The target is a head-tail adaptor, or possibly one domain of it: MREYTFSEIVELIRVDEATGEETQRRSYAEIASVRGSETYQAMTVGLKPELMIVLPDWYDDYHGEKRLIYSGNEYRVLRAYKTEDLRAELTVYRLRPGVSDSDTFL

The starting binder is a nanobody, numbered sequentially along its chain: QVQLQESGGGLVQPGGSLRLSCAASGTIPRDNLLGWYRQAPGKERELVASILLNRYTDYAESVEGRFTISRDNVKNTLYLQMNSLKPEDTAMYYCRDVDSNSWGQGTQVTVSS

Computed backbone of the complex, before any changes:
């Protein structure tokens, strides 16, 4: 945890508000445990964060995306934090499908 | 600033059903996380259900299988269908846009004989 290798890959997802179209952008990442302070902050939402995902550079690798794919699972970003070393620490929770494809049509 | 207003609460017998509505005063971004919360007397407010993109939902264990959250993006309205109601479901119910941290004023649900 002290030193990151960024050996994982995530796909960051952006949704076009006007069209609903989704685009994906890949980034290297490190997977870490959720910080205790982030667990406390997530309690105000009522959703339990599952992972911390660290991106190498806040400005280059994180463009404010609210969802991502890691290891075949979809996650929602609950909080994004810019570290002093200019990394992006993303606290995420796992999304679970609850509606059929016909119910997701916008 | 979008404003939220709940409706559809009331008094119902155990085993009954209610449908709560949450009307938004304007467009809520399609990828905002929306939820229903409840607060019973003497208890902390708790998340009941959340929905994202009409595709992903999460439910409190105590309501799973009985409650259904849904969103109509055209009407800018969030719904909570509540079936098989129990006295333990008695609470003030609130809708919330989690991303903007906007809350409605609440609607009372009372399950009693």

Every structure and every effect on binding described here comes from computation, not from an experiment.

## Tryptophan at 33, glutamate at 54

May we ask whether the binder mutations L33W and N54E are bad news for binding? Yes, the prediction is much worse. In CDR1, Leu33 only grazes the target's Leu47, Arg76 and Tyr93, while tryptophan presses against them and reaches Leu78. In CDR2, Glu54 finds no lasting partner. Meanwhile, the binder's Arg30 loses its hydrogen bonds to the target's Glu17, so the bulky ring may gain contact at a neighbor's expense.

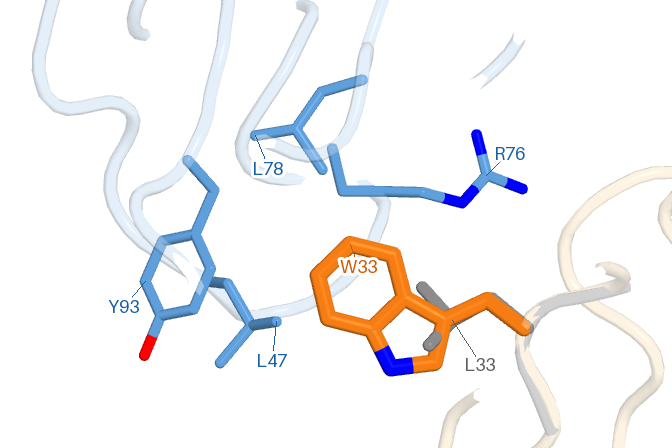
L33W beside the target's Leu47, Arg76, Leu78 and Tyr93, with the old side chain in gray, the new one in orange and target residues in blue. Only one of the repeated predictions is pictured each time, with dashes for its possible hydrogen bonds; a bond that most other predictions lack is treated as absent in the text.

## Moving charges around CDR1

Frankly, are P29R, D31S and L33D bad news? Yes, predicted binding suffers badly, and the variant has no reliable docked position. Serine cannot keep Asp31's salt bridge to the target's Lys66, and Asp33 brings a charge to a partly greasy patch. Either could matter, as could the arginine replacing Pro29.

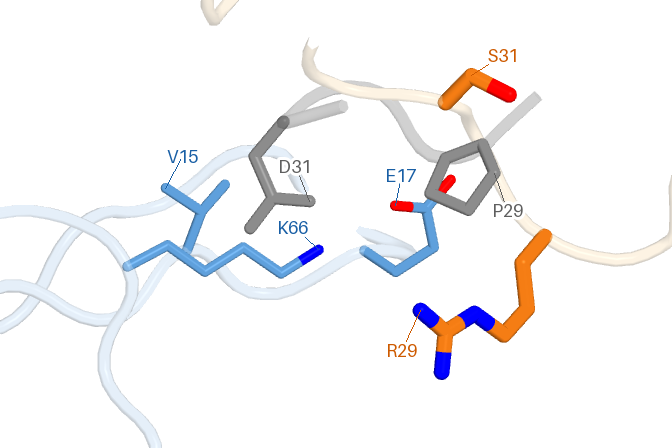
D31S and P29R, overlaid on the parent's pose, near the target's Val15, Glu17 and Lys66.

## Phenylalanine at 33, glutamate at 56

Are L33F and Y56E an upgrade over the parent sequence? No, they are a steep predicted downgrade, with no convincing complex. Tyr56 in CDR2 hydrogen-bonds to the target's Glu74 and lies against Leu95 and Arg96. Glutamate would remove the ring and set one acid against another, though the larger residue at 33 may contribute too.

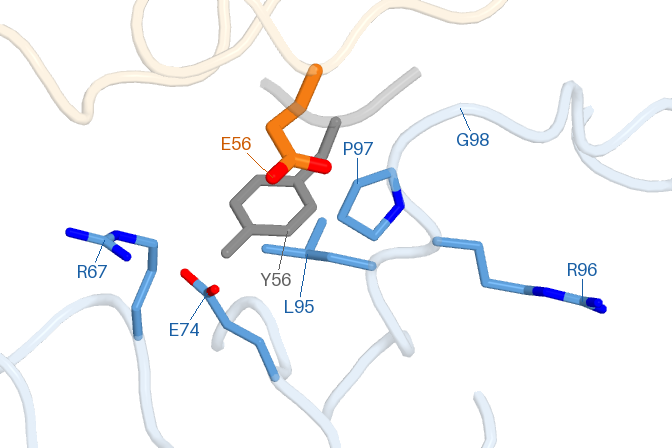
Y56E among the target's Arg67, Glu74, Leu95 and Arg96.

## Changes at 32, 55 and 56

Do N32Y, R55T and Y56R weaken binding? Yes, greatly in the model, which cannot place the binder with confidence. The parent's Asn32 hydrogen-bonds to the target's Lys66, and its Arg55 pairs with the target's Glu22. Changing both along with Tyr56 probably disturbs too much at once.

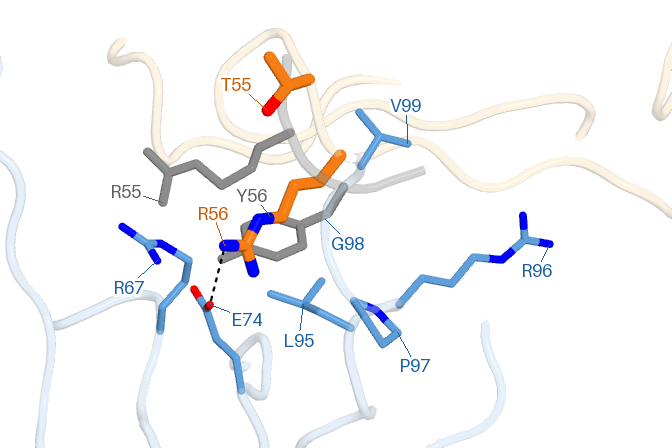
Y56R and R55T near the target's Arg67, Glu74, Leu95 and Gly98.

## Isoleucine, alanine and asparagine

What are L33I, N54A and R55N likely to do to binding? Likely diminish it a great deal. Ile33 fits against the target's Leu47, Arg76 and Tyr93, but Ala54 holds nothing, and Asn55 keeps the backbone bond to the target's Gly98 while losing the Glu22 salt bridge. The binder's Arg30 also loosens its packing. These contacts do not clearly explain so large a drop.

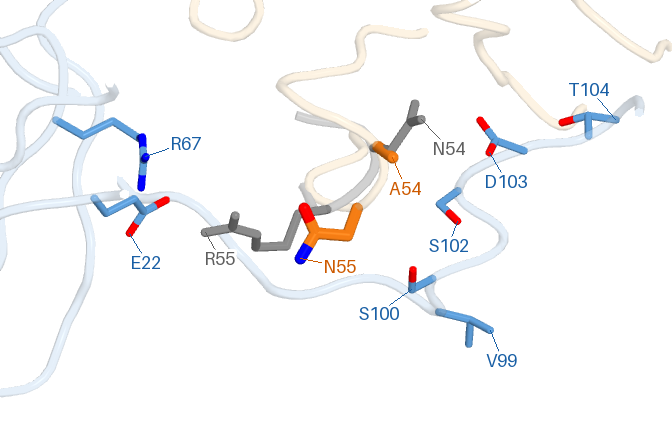
R55N and N54A near the target's Glu22, Arg67, Val99 and Asp103.

## A longer acid at 31

Might D31E, L53F and T57N be bad news for binding? Yes, the prediction is worse. Glu31 forms its salt bridge with the target's Arg67 instead of Lys66, and the binder's Asn32 loses its hydrogen bond to that lysine. Phe53 meets the target's Arg67 as leucine did, and Asn57 keeps the backbone bond to Arg96. The longer acid may unsettle CDR1, but it is not tested alone.

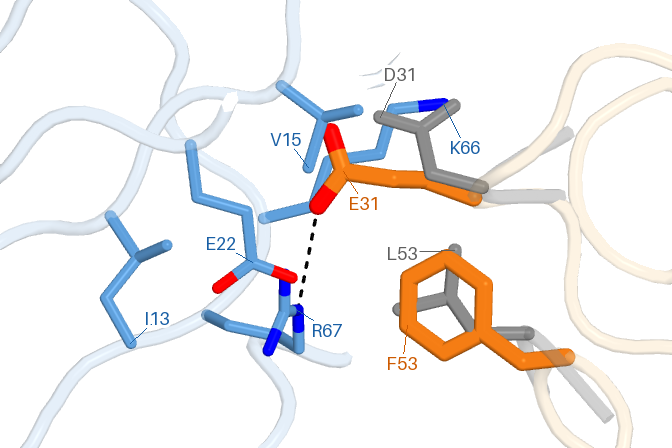
D31E and L53F near the target's Val15, Glu22, Lys66 and Arg67.

## Histidine, tryptophan and methionine

Plainly put, are P29H, D31W and D58M bad news? Yes, modelled binding falls sharply and no trustworthy arrangement emerges. Tryptophan would replace a small acid beside the target's Lys66 with a large neutral ring, a plausible culprit. The other mutations alter Pro29, near the target's Glu17, and Asp58, which rests on the target's Leu47.

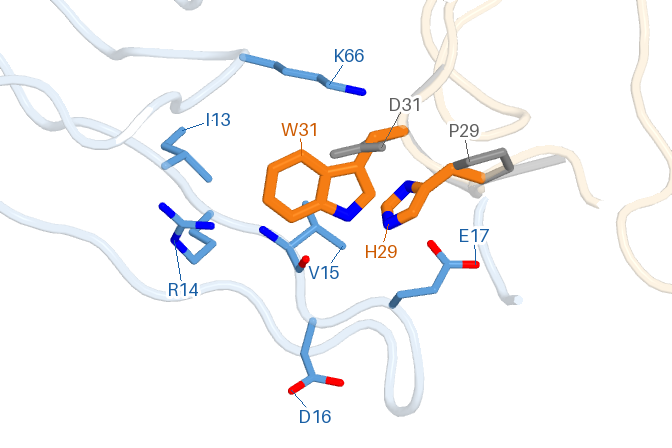
D31W and P29H, superimposed on the parent's pose, by the target's Val15, Glu17 and Lys66.

## Arginine at 52, glutamine at 55

Do L52R and R55Q improve on the parent sequence? No, they are a major predicted step down, leaving the docking uncertain. Leu52 in CDR2 sits among the target's Arg67, Arg76 and Leu95, where another positive charge would probably be repelled. Glutamine also gives up Arg55's ability to form a salt bridge.

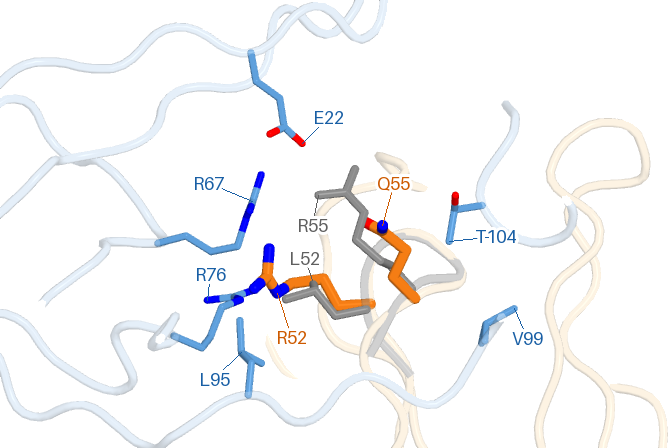
L52R and R55Q, laid onto the parent's pose, near the target's Glu22, Arg67, Arg76 and Leu95.

## Alanine at 29, valine at 52

Do P29A and L52V weaken binding? No, they are predicted to strengthen it. Val52 lets go of the target's Arg67 but stays against Arg76 and Leu95, and Ala29, like proline, hardly reaches the target. The binder's Asp31 now touches the target's Val15, and its Leu33 settles against the target's Leu47. Smaller residues may let the loops seat better. Both mutations enter the new parent sequence.

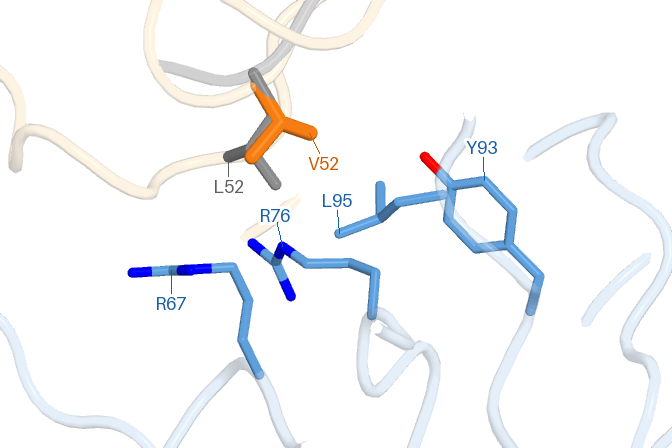
L52V beside the target's Arg67, Arg76, Tyr93 and Leu95.

## Alanine at 54, tryptophan at 55

What should we expect from N54A and R55W? Likely weaker binding. Neither asparagine nor alanine at 54 holds the target steadily. Trp55 retains the backbone bond to the target's Gly98, but its ring adds no packing to replace the lost Glu22 salt bridge. The binder's Asp31 also switches from the target's Lys66 to Arg67.

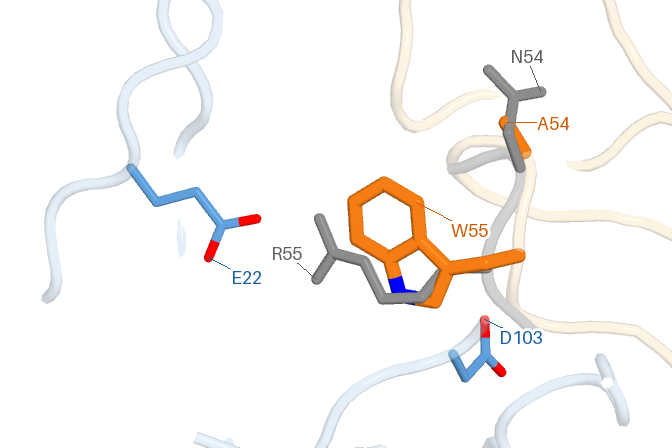
R55W and N54A with the target's Glu22 and Asp103.

## Isoleucine, phenylalanine and asparagine

Could L33I, N54F and R55N be bad news for binding? No, the prediction is good news, and this variant becomes the parent sequence. Where Leu33 touches the target's Leu47, branched Ile33 also reaches Arg76 and Tyr93. Asn55 keeps the backbone bond to the target's Gly98, so the Glu22 salt bridge appears dispensable, and the binder's Asp31 gains one with the target's Arg67.

L33I and R55N fared poorly earlier, alongside Ala54 and without P29A and L52V, so context evidently matters. Phe54 makes no stable target contact here, leaving its role unexplained.

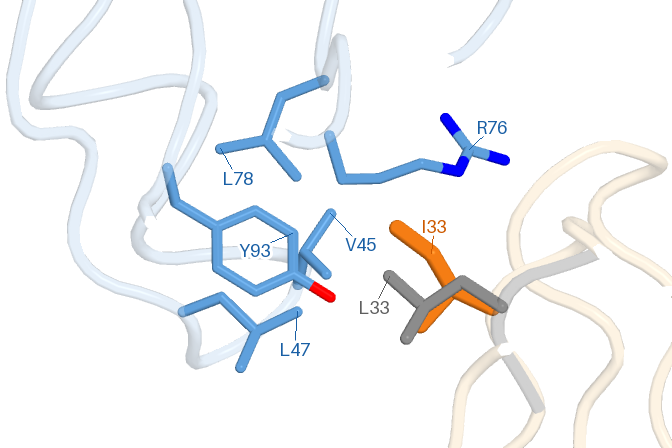
L33I among the target's Val45, Leu47, Arg76, Leu78 and Tyr93.

## Serine, aspartate and leucine in CDR1

In plain terms, are R30S, N32D and I33L bad news? Yes, computed binding suffers heavily. Ser30 loses arginine's hold on the target's Glu17, and Leu33 keeps only the contact with the target's Leu47. Asp32 gains a salt bridge to the target's Lys66, but the binder's Asp31 loses its own to Arg67. The new charge pair apparently cannot offset the losses.

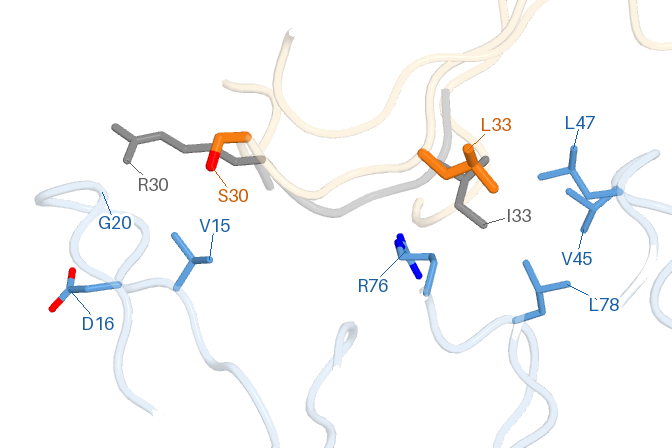
I33L and R30S near the target's Val15, Gly20, Leu47 and Arg76.

## Leucine at 56, tryptophan at 99

Are Y56L and D99W an upgrade over the parent sequence? No, they are a large predicted downgrade. Leu56 loses tyrosine's contacts, and CDR3 loses the salt bridge from Asp99 to the target's Arg76. The binder docks differently, with Trp99 against the target's Arg2 and Phe6. Those new contacts probably reflect the loss of the original fit.

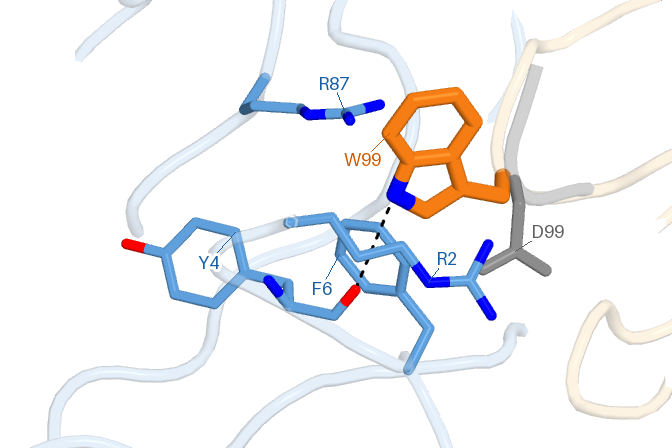
D99W, with the parent binder laid onto the new pose, beside the target's Arg2, Tyr4, Phe6 and Arg87.

## Changes at 30, 58 and 99

Do R30M, D58E and D99S weaken binding? Yes, severely according to the model, which finds no dependable placement. Serine removes the charge that pairs with the target's Arg76, a plausible cause. However, the binder's contacts from Arg30 to the target's Glu17 and from Asp58 to the target's Leu47 are also at stake.

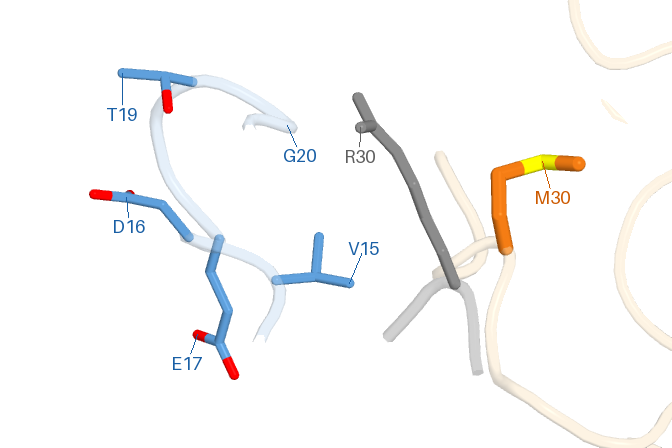
R30M near the target's Val15, Asp16, Glu17 and Gly20.

## Leucines at 30 and 33

What are R30L and I33L likely to do? Likely reduce binding substantially. Leu30 merely brushes the target's Gly20 and loses the hydrogen bonds to Glu17, while Leu33 falls away from the target's Arg76 and Tyr93. Both leucines are hydrophobic, but their shape seems a poor match here.

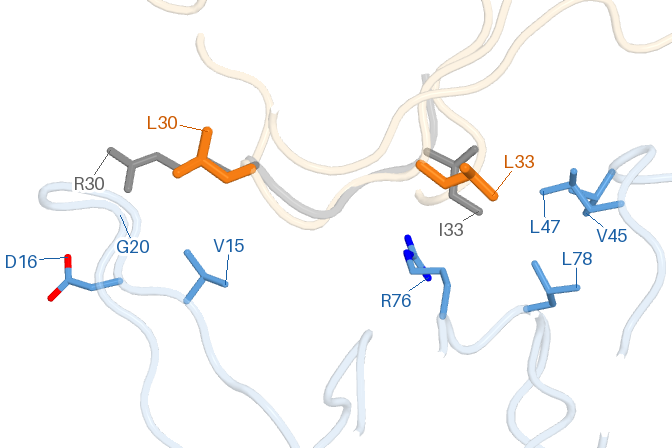
I33L and R30L near the target's Val15, Gly20, Leu47 and Arg76.

## Aspartate at 29, leucine at 56

May we ask if A29D and Y56L are bad news? Yes, predicted binding is far poorer. Asp29 gains a salt bridge with the target's Lys66. Leu56 still touches the target's Leu95 and Pro97 but loses Glu74 and Arg96. Tyrosine's flat ring and hydroxyl appear to supply something an aliphatic side chain cannot.

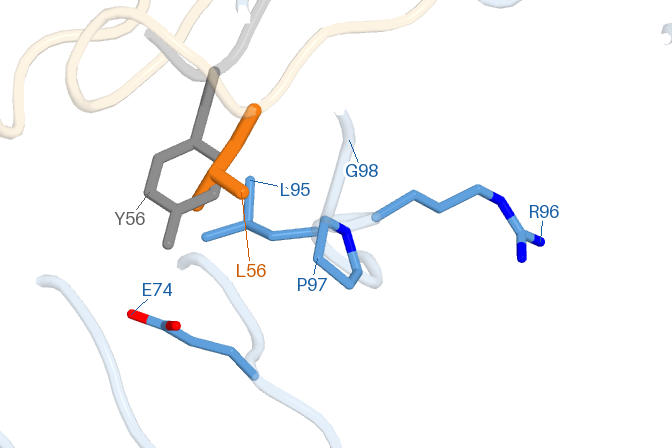
Y56L beside the target's Glu74, Leu95, Arg96 and Pro97.

## Leucine at 30, tyrosine at 31

Honestly, are R30L and D31Y bad news? Yes, expected binding drops steeply, with no credible bound arrangement. The parent's Asp31 nestles against the target's Lys66 and Arg67 and forms a salt bridge with the latter, which neutral tyrosine cannot do. Leu30 may again forfeit the hold on the target's Glu17.

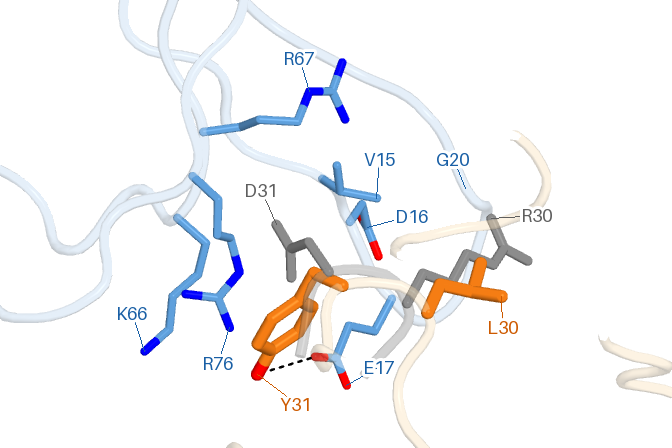
D31Y and R30L near the target's Glu17, Lys66, Arg67 and Arg76.

## Isoleucine, glycine and serine

Are R30I, L53G and T57S an upgrade over the parent sequence? Yes, they are a predicted upgrade, and all are carried forward. Unlike serine or leucine, Ile30 keeps its backbone hydrogen bond to the target's Glu17, and it also rests on Val15. Gly53 gives up leucine's contact with the target's Arg67, while Ser57 makes a backbone bond to Arg96 that threonine had let slip. Trimming CDR2 may help it settle, though the credit cannot be divided.

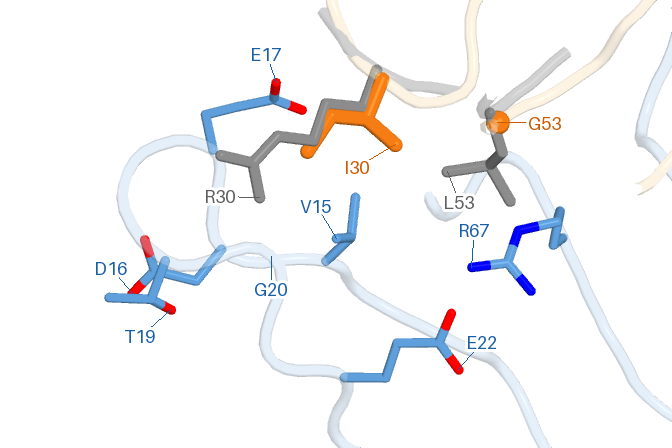
R30I and L53G near the target's Val15, Glu17, Glu22 and Arg67.

## Proline, serine and glycine

Do N32P, Y56S and D99G weaken binding? Yes, the predicted loss is large, and the binder's position becomes unreliable. The mutations remove the side chains that bond to the target's Lys66, Glu74 and Arg76, respectively. All three loops probably lose support together.

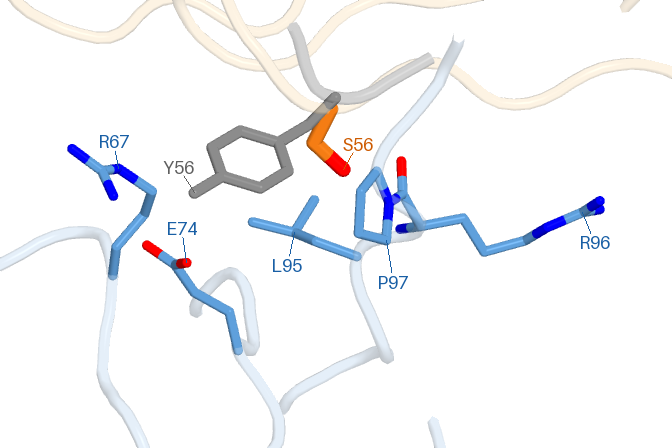
Y56S, overlaid on the parent's pose, near the target's Arg67, Glu74, Leu95 and Pro97.

## What this target wants

The best design combines P29A, R30I, L33I, L52V, L53G, N54F, R55N and T57S. It is predicted to bind far better than the start, with a confidently modelled interface: QVQLQESGGGLVQPGGSLRLSCAASGTIAIDNILGWYRQAPGKERELVASIVGFNYSDYAESVEGRFTISRDNVKNTLYLQMNSLKPEDTAMYYCRDVDSNSWGQGTQVTVSS

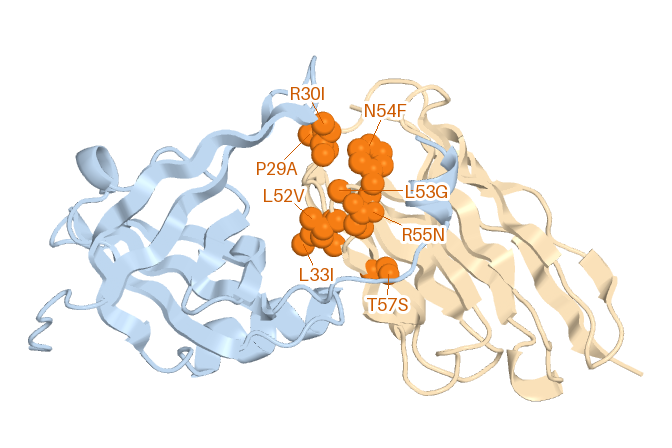
The final complex, with the target in pale blue, the binder in pale orange and side chains that differ from the start as orange spheres.

The predictions favor acids facing the target's basic residues: the binder's Asp31 by Lys66 and Arg67, and its Asp99 by Arg76. They also favor Asn32 bonding to the target's Lys66, and Tyr56 spanning the target's Glu74, Leu95 and Pro97. Every variant changing one of these binder positions scores worse, though always alongside other mutations.

Compact, branched hydrophobic residues suit the neighboring sites: Ile30 against the target's Val15 and Glu17, Ile33 against its Leu47, Arg76 and Tyr93, and Val52 against its Arg76 and Leu95. The binder's Phe54, Asn55 and Ser57 use their backbones to bond to the target's Ser100, Gly98 and Arg96, with small residues at 29 and 53 accompanying the gains. The binder's Tyr37, Leu47 and Val98, never mutated, cover the target's Val45 to Leu47.

The predictions argue against rings at binder positions 31 or 33, a charge at 33, arginine at 52, leucine or serine at 30, and trading an established contact for an extra salt bridge.